# Designing a minibinder against methyltransferase H

The target is ribosomal RNA small subunit methyltransferase H, an enzyme that methylates bacterial 16S rRNA.

Target sequence: MTHTPVLLKEMLSLLSPQDGGIYVDATFGAGGYSKAILESADCKVYAIDRDETVTKFYDDLSVRYPDRIKLFIEKFSNIKSILSSVEPSPVIPVLDTGKNNWSRAGMTSNGVDGVVFDIGVSSMQLDNGDRGFSFLHDGPLDMSMDNSSYINASTFVNALREEEIANTIYNYGGERHSRKIARAIINARKKKTIKTTFELADIVRSVVFRGKSKIDPATRTFQAIRIWVNDELEELEKGIKAASEILSENGKLIVVTFHSLEDRIVKTFFKDLCATDCKTFSLLNKKVIEASIEEVSANPRSRSAKLRAIQRLS

Starting binder sequence: MTRKEFFRLLRRLKQPEMGKIMIQAVTDFLRANPGATEEESDAFFKELLQTMKGKGLEFAPGDDDHLLN

Folding the sequences together gives this model.
């Protein structure tokens, strides 16, 4: 199944890929952004994803675009280290005029022309019950994006104190019943280790009523656990900071997020960076960009999507 | 050493089998000591880290290396 990239038209319009450009797709996933960038210009893409299961999508693209895409299975917070490891590559020699005659190394002394982020859980991760990201399919309490075996959702529910469980569910999930949920988790794990996503979802549903809400009572709790397991907010902070530091002159940093905690981090960082260093960075969009009604209808994942972008001026 | 600090270090650990051992030890501690105070828990995390350091832990770089001393 191929998933439509969210806010693709808006991302491409702002990124504006150029022949000879170097771009980073910090959240490769199914390769939608990378593919679109490669189709837009005779450019090169460095792709990053912490989940090795994306390699099959990379293999397809690498055959189609030889020597123009390279995938790194890493956390995007390591983007500076990743780029410093890349051997010098010539810009595609479409231009004889010297634009592509730069001496860029893996550390890219001039930087990259753009970095794009599509933050959150891929549809591939949600569709695979063996990874435990969703309670639509029963599966182990995992939720790890990088296939870690020791810090996972089971760790959260079985190896944390009641107070920490409650605070995390409240702070990361916005779930006001967090104390009741945490107590129910503690009581359940005293009887038997909590092992599966259905077991956890049932515990949450025993103390949270759906009422007229359109979301399942367990949704906010699963979101909170996922954020904790993957350290998503700290990774986002580190990643967008590192990305801003590797931009070339006129390079662009574009971030798509899917919930308010992520958006707050991006908004705050971009605002502070542009205010503190207004000669070096500017906002590409003052008002957040959201998906059109047409895109939301065709792709429900886009309903909560928000795009923010900055450009390095010097 | 607080639980939060312990888990920040644990996320940097390069050795999955060591990580599993440490998580199991935490789980066992909580089960055996449901009434442990914050001070008792902090002492447990410090002692667990010291014990495992003797077995040769390897961590990715991070900004909280002071916790390893």
């Amino acid at each position: 199944m191929t998933h439509t990239p969210v806010l693709l038209k808006e991302m491409l319009s702002l990124l504006s890929p150029q022949d000879g450009g170097i771009y980073v797709d910090a959240t490769f996933g199914a390769g939608g952004y990378s593919k679109a960038i490669l189709e837009s210009a005779d450019c090169k893409v460095y792709a990053i994803d912490r989940d090795e299961t994306v390699t099959k999508f990379y293999d397809d693209l690498s055959v189609r675009y030889p020597d123009r895409i390279k995938l790194f299975i890493e956390k995007f917070s390591n983007i500076k280290s990743i780029l410093s490891s890349v051997e010098p590559s010539p810009v595609i020699p479409v231009l004889d005029t010297g634009k592509n005659n730069w001496s860029r190394a893996g550390m890219t002394s001039n930087g990259v022309d753009g970095v794009v982020f599509d933050i959150g859980v891929s549809s591939m991760q949600l569709d695979n019950g063996d990874r435990g990201f969703s309670f639509l399919h029963d599966g182990p309490l995992d939720m790890s994006m990088d296939n870690s075996s020791y810090i996972n959702a089971s760790t959260f529910v079985n190896a944390l104190r009641e107070e920490e469980i409650a605070n995390t569910i409240y702070n990361y999930g916005g779930e006001r019943h967090s104390r009741k949920i945490a107590r129910a988790i503690i009581n359940a794990r005293k009887k038997k280790t909590i092992k599966t996503t259905f077991e956890l979802a049932d515990i949450v549903r025993s103390v949270v009523f759906r009422g007229k809400s359109k979301i399942d009572p367990a949704t906010r709790t699963f979101q909170a656990i996922r954020i904790w397991v993957n350290d998503e907010l700290e990774e986002l902070e580190k990643g967008i900071k590192a990305a801003s530091e590797i931009l070339s002159e006129n390079g662009k940093l574009i971030v798509v997020t899917f919930h308010s905690l992520e958006d707050r981090i991006v908004k705050t960082f971009f605002k502070d960076l542009c205010a503190t260093d207004c000669k070096t960075f500017s906002l590409l969009n003052k008002k957040v960009i959201e998906a059109s009604i047409e895109e939301v209808s065709a792709n429900p994942r886009s309903r909560s999507a928000k795009l923010r972008a900055i450009q390095r001026l010097s | 050493m607080t639980r939060k600090e312990f888990f920040r270090l644990l996320r940097r650990l390069k050795q999955p089998e060591m990580g599993k051992i440490m998580i199991q030890a935490v789980t066992d501690f909580l089960r055996a000591n449901p009434g442990a105070t914050e001070e008792e828990s902090d002492a447990f995390f410090k002692e667990l880290l010291q014990t495992m350091k003797g077995k040769g832990l390897e961590f990715a770089p991070g900004d909280d290396d002071h916790l390893l001393n």

The site combines a largely nonpolar patch (Y150, I151, T155, A159, L160 and W228) with charged neighbors such as R161, E164 and D231. The binder has 69 residues, so any higher number belongs to the target. Every structure and binding effect described here is computed, not measured. Each variant is compared with the baseline, the best design up to that point.

## 1. What does F7W/R8K/T27V do to the starting design?

In the binder's first helix, F7 rests against the target's T155, L160 and W228, while R8 has no steady partner. T27, in the second helix, grazes N158 and A159. Together, the mutations are expected to help binding, and this variant becomes the baseline.

W7 keeps the old contacts and adds A159, K8 forms a salt bridge with E234, and V27 settles against A159. Better nonpolar coverage and a new charge pair are plausible reasons, though no single mutation can take the credit.

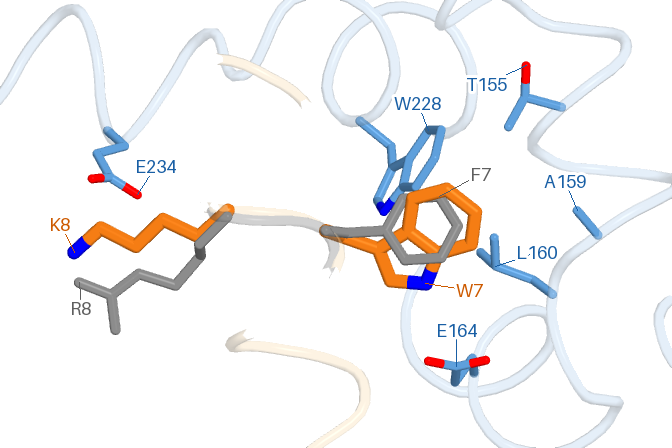
F7W and R8K near the target's T155, A159, L160, W228 and E234, with old side chains in gray, new ones in orange and target residues in blue. The close-ups each come from a single predicted structure, whose polar contacts are dashed; some don't hold up in repeat predictions, and the text doesn't count them.

## 2. Does F45H matter from the third helix?

The binder's F45 makes no steady contact with the target. Histidine here is expected to help, so F45H joins the baseline.

H45 has no steady partner either. Elsewhere, the binder's P16 gains contact with Y150 and its L30 loses contact with R161, but these shifts do not clearly explain the gain.

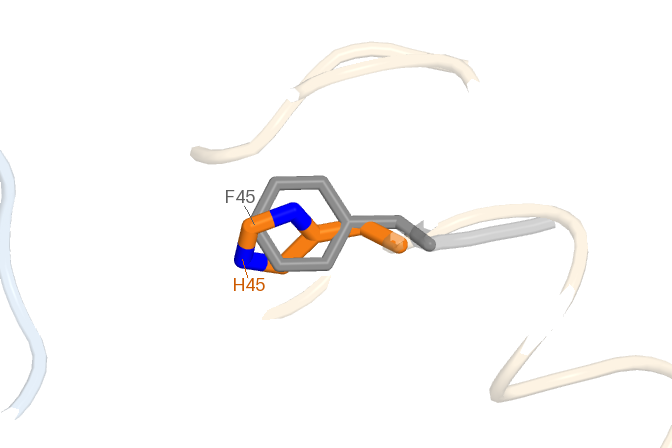
F45H, with no target residue near enough to draw.

## 3. How does L10M compare with leucine?

L10, in the first helix, lies against the target's Y150 and I151 and makes a backbone hydrogen bond to Y150. Methionine leaves predicted binding about the same, and leucine stays.

M10 loses I151 but preserves the Y150 packing and hydrogen bond, which may be enough.

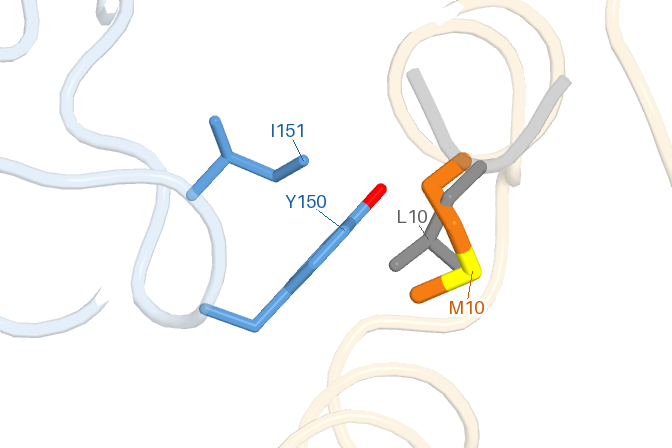
L10M beside the target's Y150 and I151.

## 4. What happens when R3S removes a charge?

R3, early in the first helix, forms salt bridges with the target's E163 and E164 but also presses against the positively charged R161. The mutation is expected to help, and S3 is carried forward.

Serine hydrogen-bonds to E164. The binder's E38 and S41 now lie against R161 and its L30 against L160, although hydrogen bonds from L13 to Y150 and from A36 and S41 to R161 disappear. Relieving repulsion and crowding around R161 may be worth more than the salt bridges.

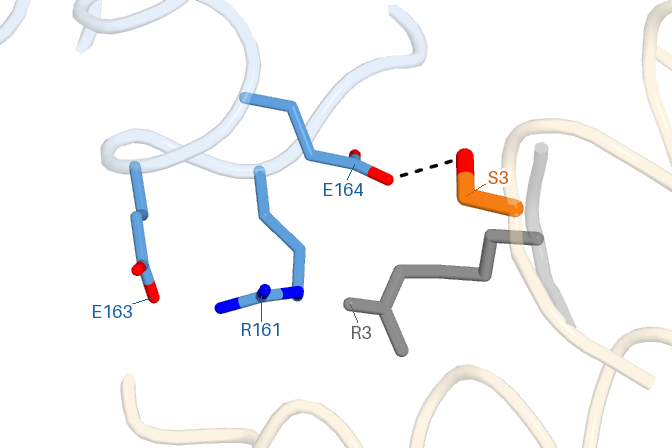
R3S with the target's R161, E163 and E164.

## 5. How do the rings of W7H/R11F/P16F fare?

The binder's W7 covers the nonpolar patch, and P16, in the second helix, skims Y150. R11, in the first, lies along I151 and D231 and hydrogen-bonds to the backbone of W228 and V229. This combination is expected to hurt badly and is dropped.

The variant cannot be placed reliably on the target, so its contacts are unknown. Histidine offers less nonpolar surface than tryptophan, and phenylalanine cannot make arginine's side-chain hydrogen bonds. Either could matter, as could P16F.

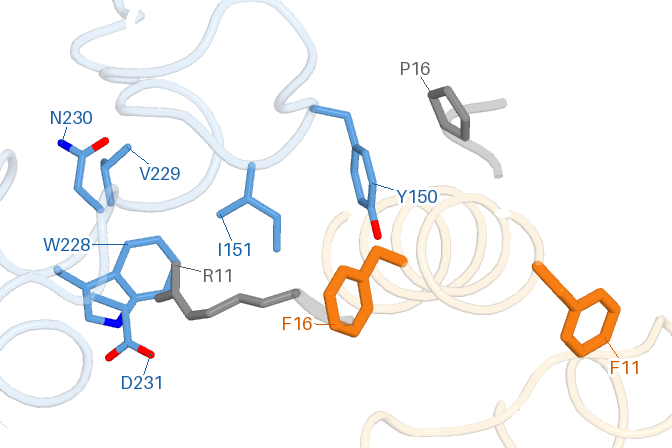
P16F and R11F, overlaid on the baseline's pose, near the target's Y150, I151, W228, V229 and D231.

## 6. What does W7Y/V26I/L30Y make of the nonpolar patch?

The binder's W7 touches T155, A159, L160 and W228. From the second helix, V26 meets A159, and L30 meets A159 and L160. Little change in binding is expected, and the baseline stands.

Y7 trades packing against A159 for a hydrogen bond to its backbone, I26 keeps valine's contact, and Y30 extends to R161. The patch stays covered, which probably explains the tie.

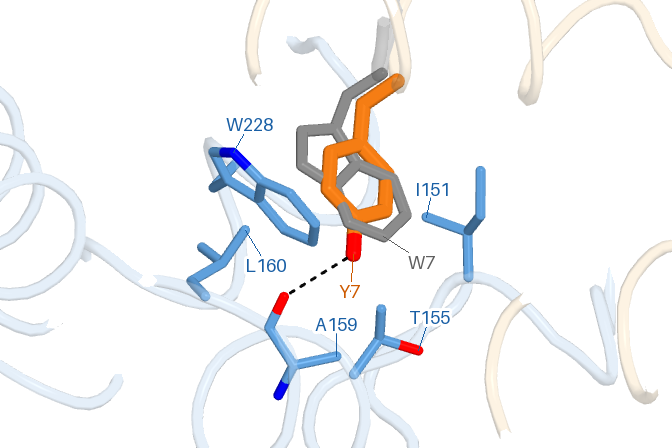
W7Y among the target's I151, T155, A159, L160 and W228.

## 7. What does R31F do at the edge of the site?

R31, in the binder's second helix, hydrogen-bonds to the target's T193. Phenylalanine is expected to make little difference and is not adopted.

F31 only brushes K190, while the binder's I23 picks up I151. The T193 bond appears dispensable, perhaps because water competes for it.

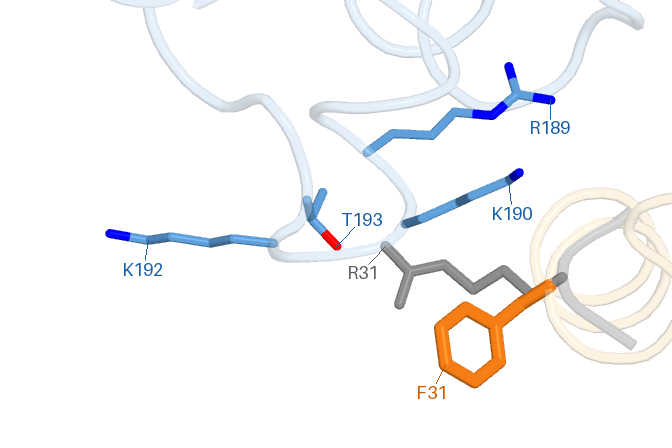
R31F near the target's R189, K190, K192 and T193.

## 8. Which way does K8E/L10F/P34V move binding?

The binder's K8 pairs with E234, L10 contacts Y150 and I151, and the loop residue P34 just reaches K190. The prediction is that these mutations hurt considerably, so none is kept.

F10 retains leucine's contacts and V34 leans on K190, but E8 puts a negative charge beside E234. Turning attraction into repulsion is the likeliest cause, although the charge reversal is not tested alone.

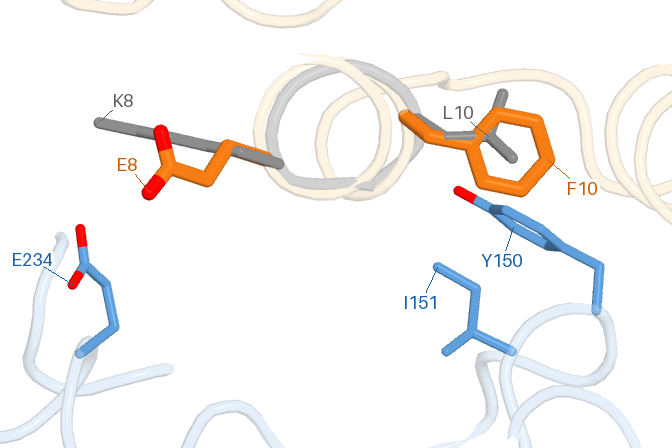
L10F and K8E with the target's Y150, I151 and E234.

## 9. How does the loop respond to A36G?

The binder's A36 makes only glancing contact with the target's R161. Glycine is expected to be roughly neutral, and alanine remains.

G36 makes a backbone hydrogen bond to R161, while the binder's E38 loses its contact there. The two effects may cancel.

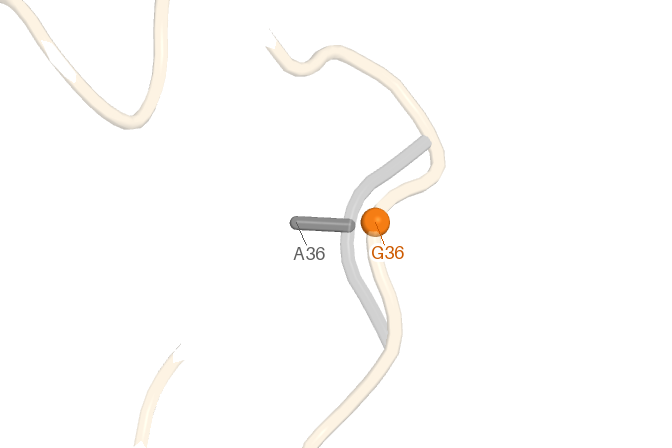
A36G, shown without target residues because none is close enough.

## 10. What does L10M do alongside S3?

In the current baseline, the binder's L10 still touches Y150 and I151 and hydrogen-bonds to Y150. Methionine is again expected to change little, and it is set aside.

M10 now keeps only the backbone bond, and the binder's L13 adds its own to Y150. Backbone bonding may make up for lost side-chain packing.

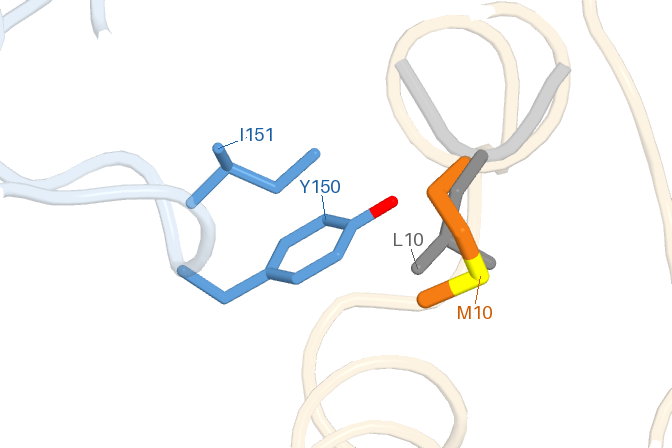
L10M next to the target's Y150 and I151.

## 11. What comes of S3G/P16N/P34R?

The binder's S3 hydrogen-bonds to E164, while P16 and P34 lightly touch Y150 and K190, respectively. The set is expected to hurt binding severely, and the baseline is retained.

G3 gives up the E164 bond, and R34 brings positive charge against K190. N16 makes a backbone hydrogen bond to Y150, but the binder's L10 loses its hold there and I23 leaves T155, while W7, Q15 and R31 gain contacts. Repulsion, a looser first helix and disrupted packing could all contribute.

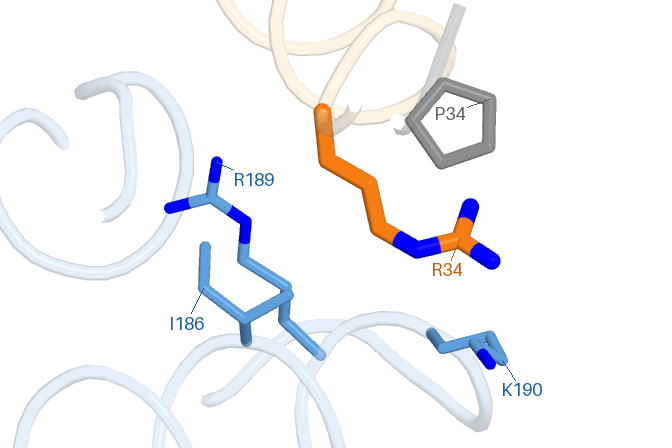
P34R near the target's I186, R189 and K190.

## 12. What does a charge bring in L13R?

L13, in the loop after the binder's first helix, nestles against the target's Y150. Arginine is expected to hurt a great deal and is discarded.

R13 turns up elsewhere on the site, with a backbone hydrogen bond to R161 and a salt bridge to E164. The binder's L10 loses Y150, and R11 loses its bond to V229. The binder seems to have shifted, sacrificing contacts that the new salt bridge cannot replace.

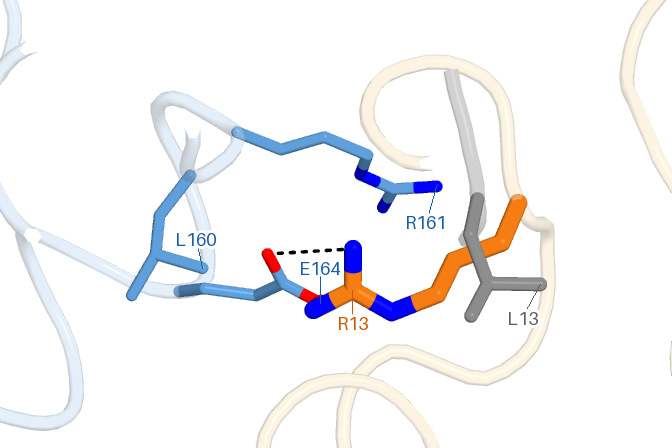
L13R with the target's L160, R161 and E164, the old binder overlaid on the new pose.

## 13. Can histidine stand in for arginine in R31H?

This mutation replaces the binder side chain that hydrogen-bonds to the target's T193. Predicted binding holds about level, and R31 stays.

H31 merely grazes R189, and the binder's D63 comes near the like-charged E234. As with phenylalanine, losing the T193 bond seems to cost little.

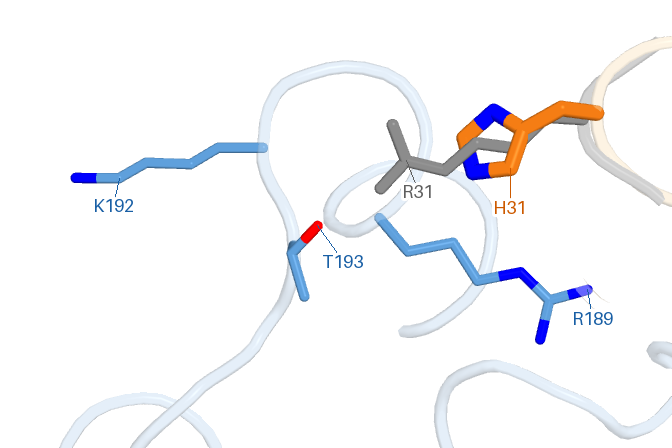
R31H beside the target's R189, K192 and T193.

## 14. How does the nonpolar trio L30F/R31M/A36V perform?

The binder's L30 sits against A159 and L160, R31 bonds to T193, and A36 skims R161. The trio is expected neither to help nor to hurt appreciably, leaving the baseline in place.

F30 keeps leucine's contacts and, like V36, rests against R161. M31 brushes R189, K190 and T193. Extra nonpolar surface probably earns little along this charged rim.

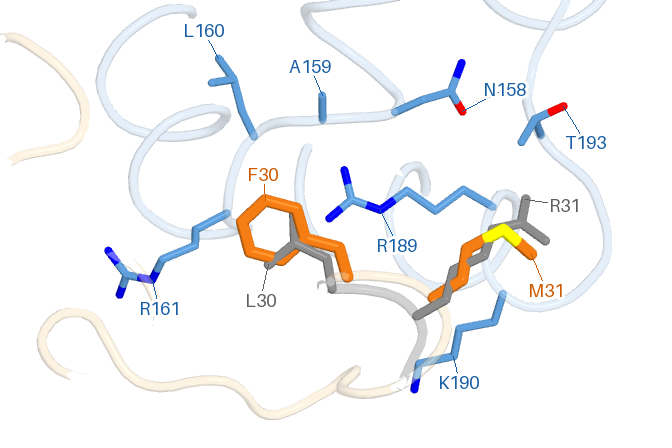
L30F and R31M near the target's A159, L160, R161, R189, K190 and T193.

## 15. Where does L10V/V27E/P34E lead?

The binder's L10 contacts Y150 and I151, V27 lies against N158 and A159, and P34 grazes K190. No real change in binding is expected, so the mutations are not kept.

V10 loses packing with Y150 but retains the backbone bond and I151. E27 preserves valine's contacts, and E34 forms a salt bridge with K190. That pairing may offset losses elsewhere, or simply be worth little.

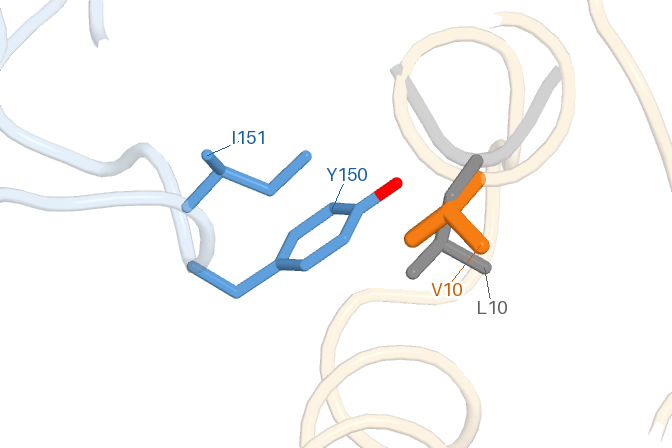
L10V with the target's Y150 and I151.

## 16. Does R31Q's neutral amide make a difference?

Glutamine replaces the binder's R31, the hydrogen-bond partner of the target's T193. The expected effect is negligible, and arginine remains.

Q31 makes only faint contact with R189, and the binder's I23 gains I151. Every replacement tried suggests that position 31 contributes little.

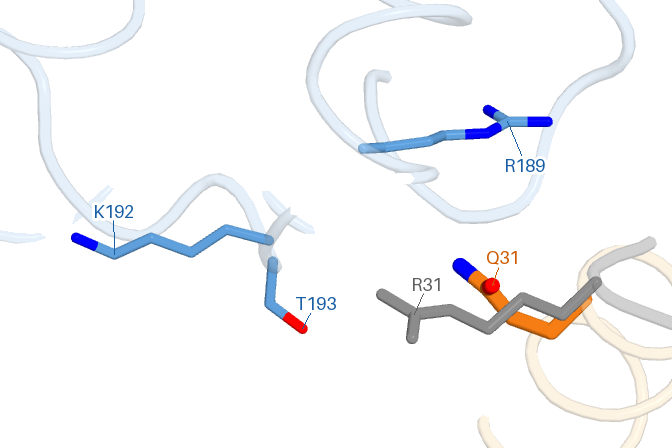
R31Q near the target's R189, K192 and T193.

## What does this target want from a binder?

The best design is variant 4, carrying R3S/F7W/R8K/T27V/F45H. It has a confidently modelled interface and is predicted to bind far better than the start.

Its sequence: MTSKEFWKLLRRLKQPEMGKIMIQAVVDFLRANPGATEEESDAFHKELLQTMKGKGLEFAPGDDDHLLN

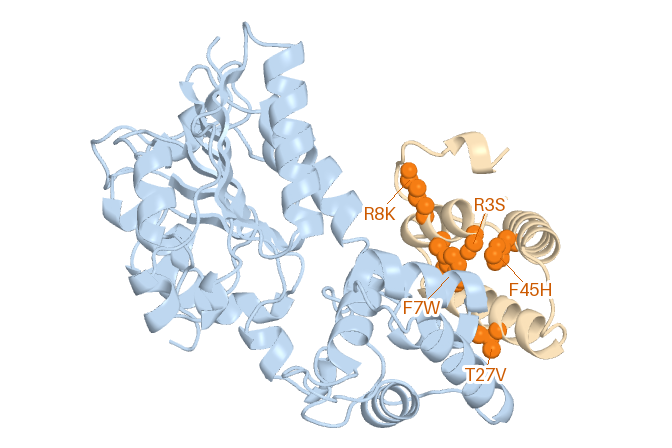
The final complex, with the target in pale blue, the binder in pale orange and side chains that differ from the start as orange spheres.

The predictions favor a large aromatic at binder position 7, over the target's T155, L160 and W228, flanked by nonpolar side chains at 23, 26 and 30. Around Y150, they favor leucine at 13 and a backbone hydrogen bond from position 10, where leucine and methionine both serve. R11, which reaches the backbone of W228 and V229, looks worth keeping, though it is never changed alone.

At the rim, the predictions favor a small polar residue at binder position 3, near the target's R161 and E164, and probably lysine at 8, facing E234. Histidine at 45 is preferred for unclear reasons, while positions 27, 31 and 36 appear tolerant.

They argue against arginine at 13 and, less directly, against shrinking the ring at 7 while removing R11. They also suggest avoiding like charges across the interface: arginine at 3 beside R161, glutamate at 8 beside E234 and arginine at 34 beside K190, the last two seen only in combination with other mutations.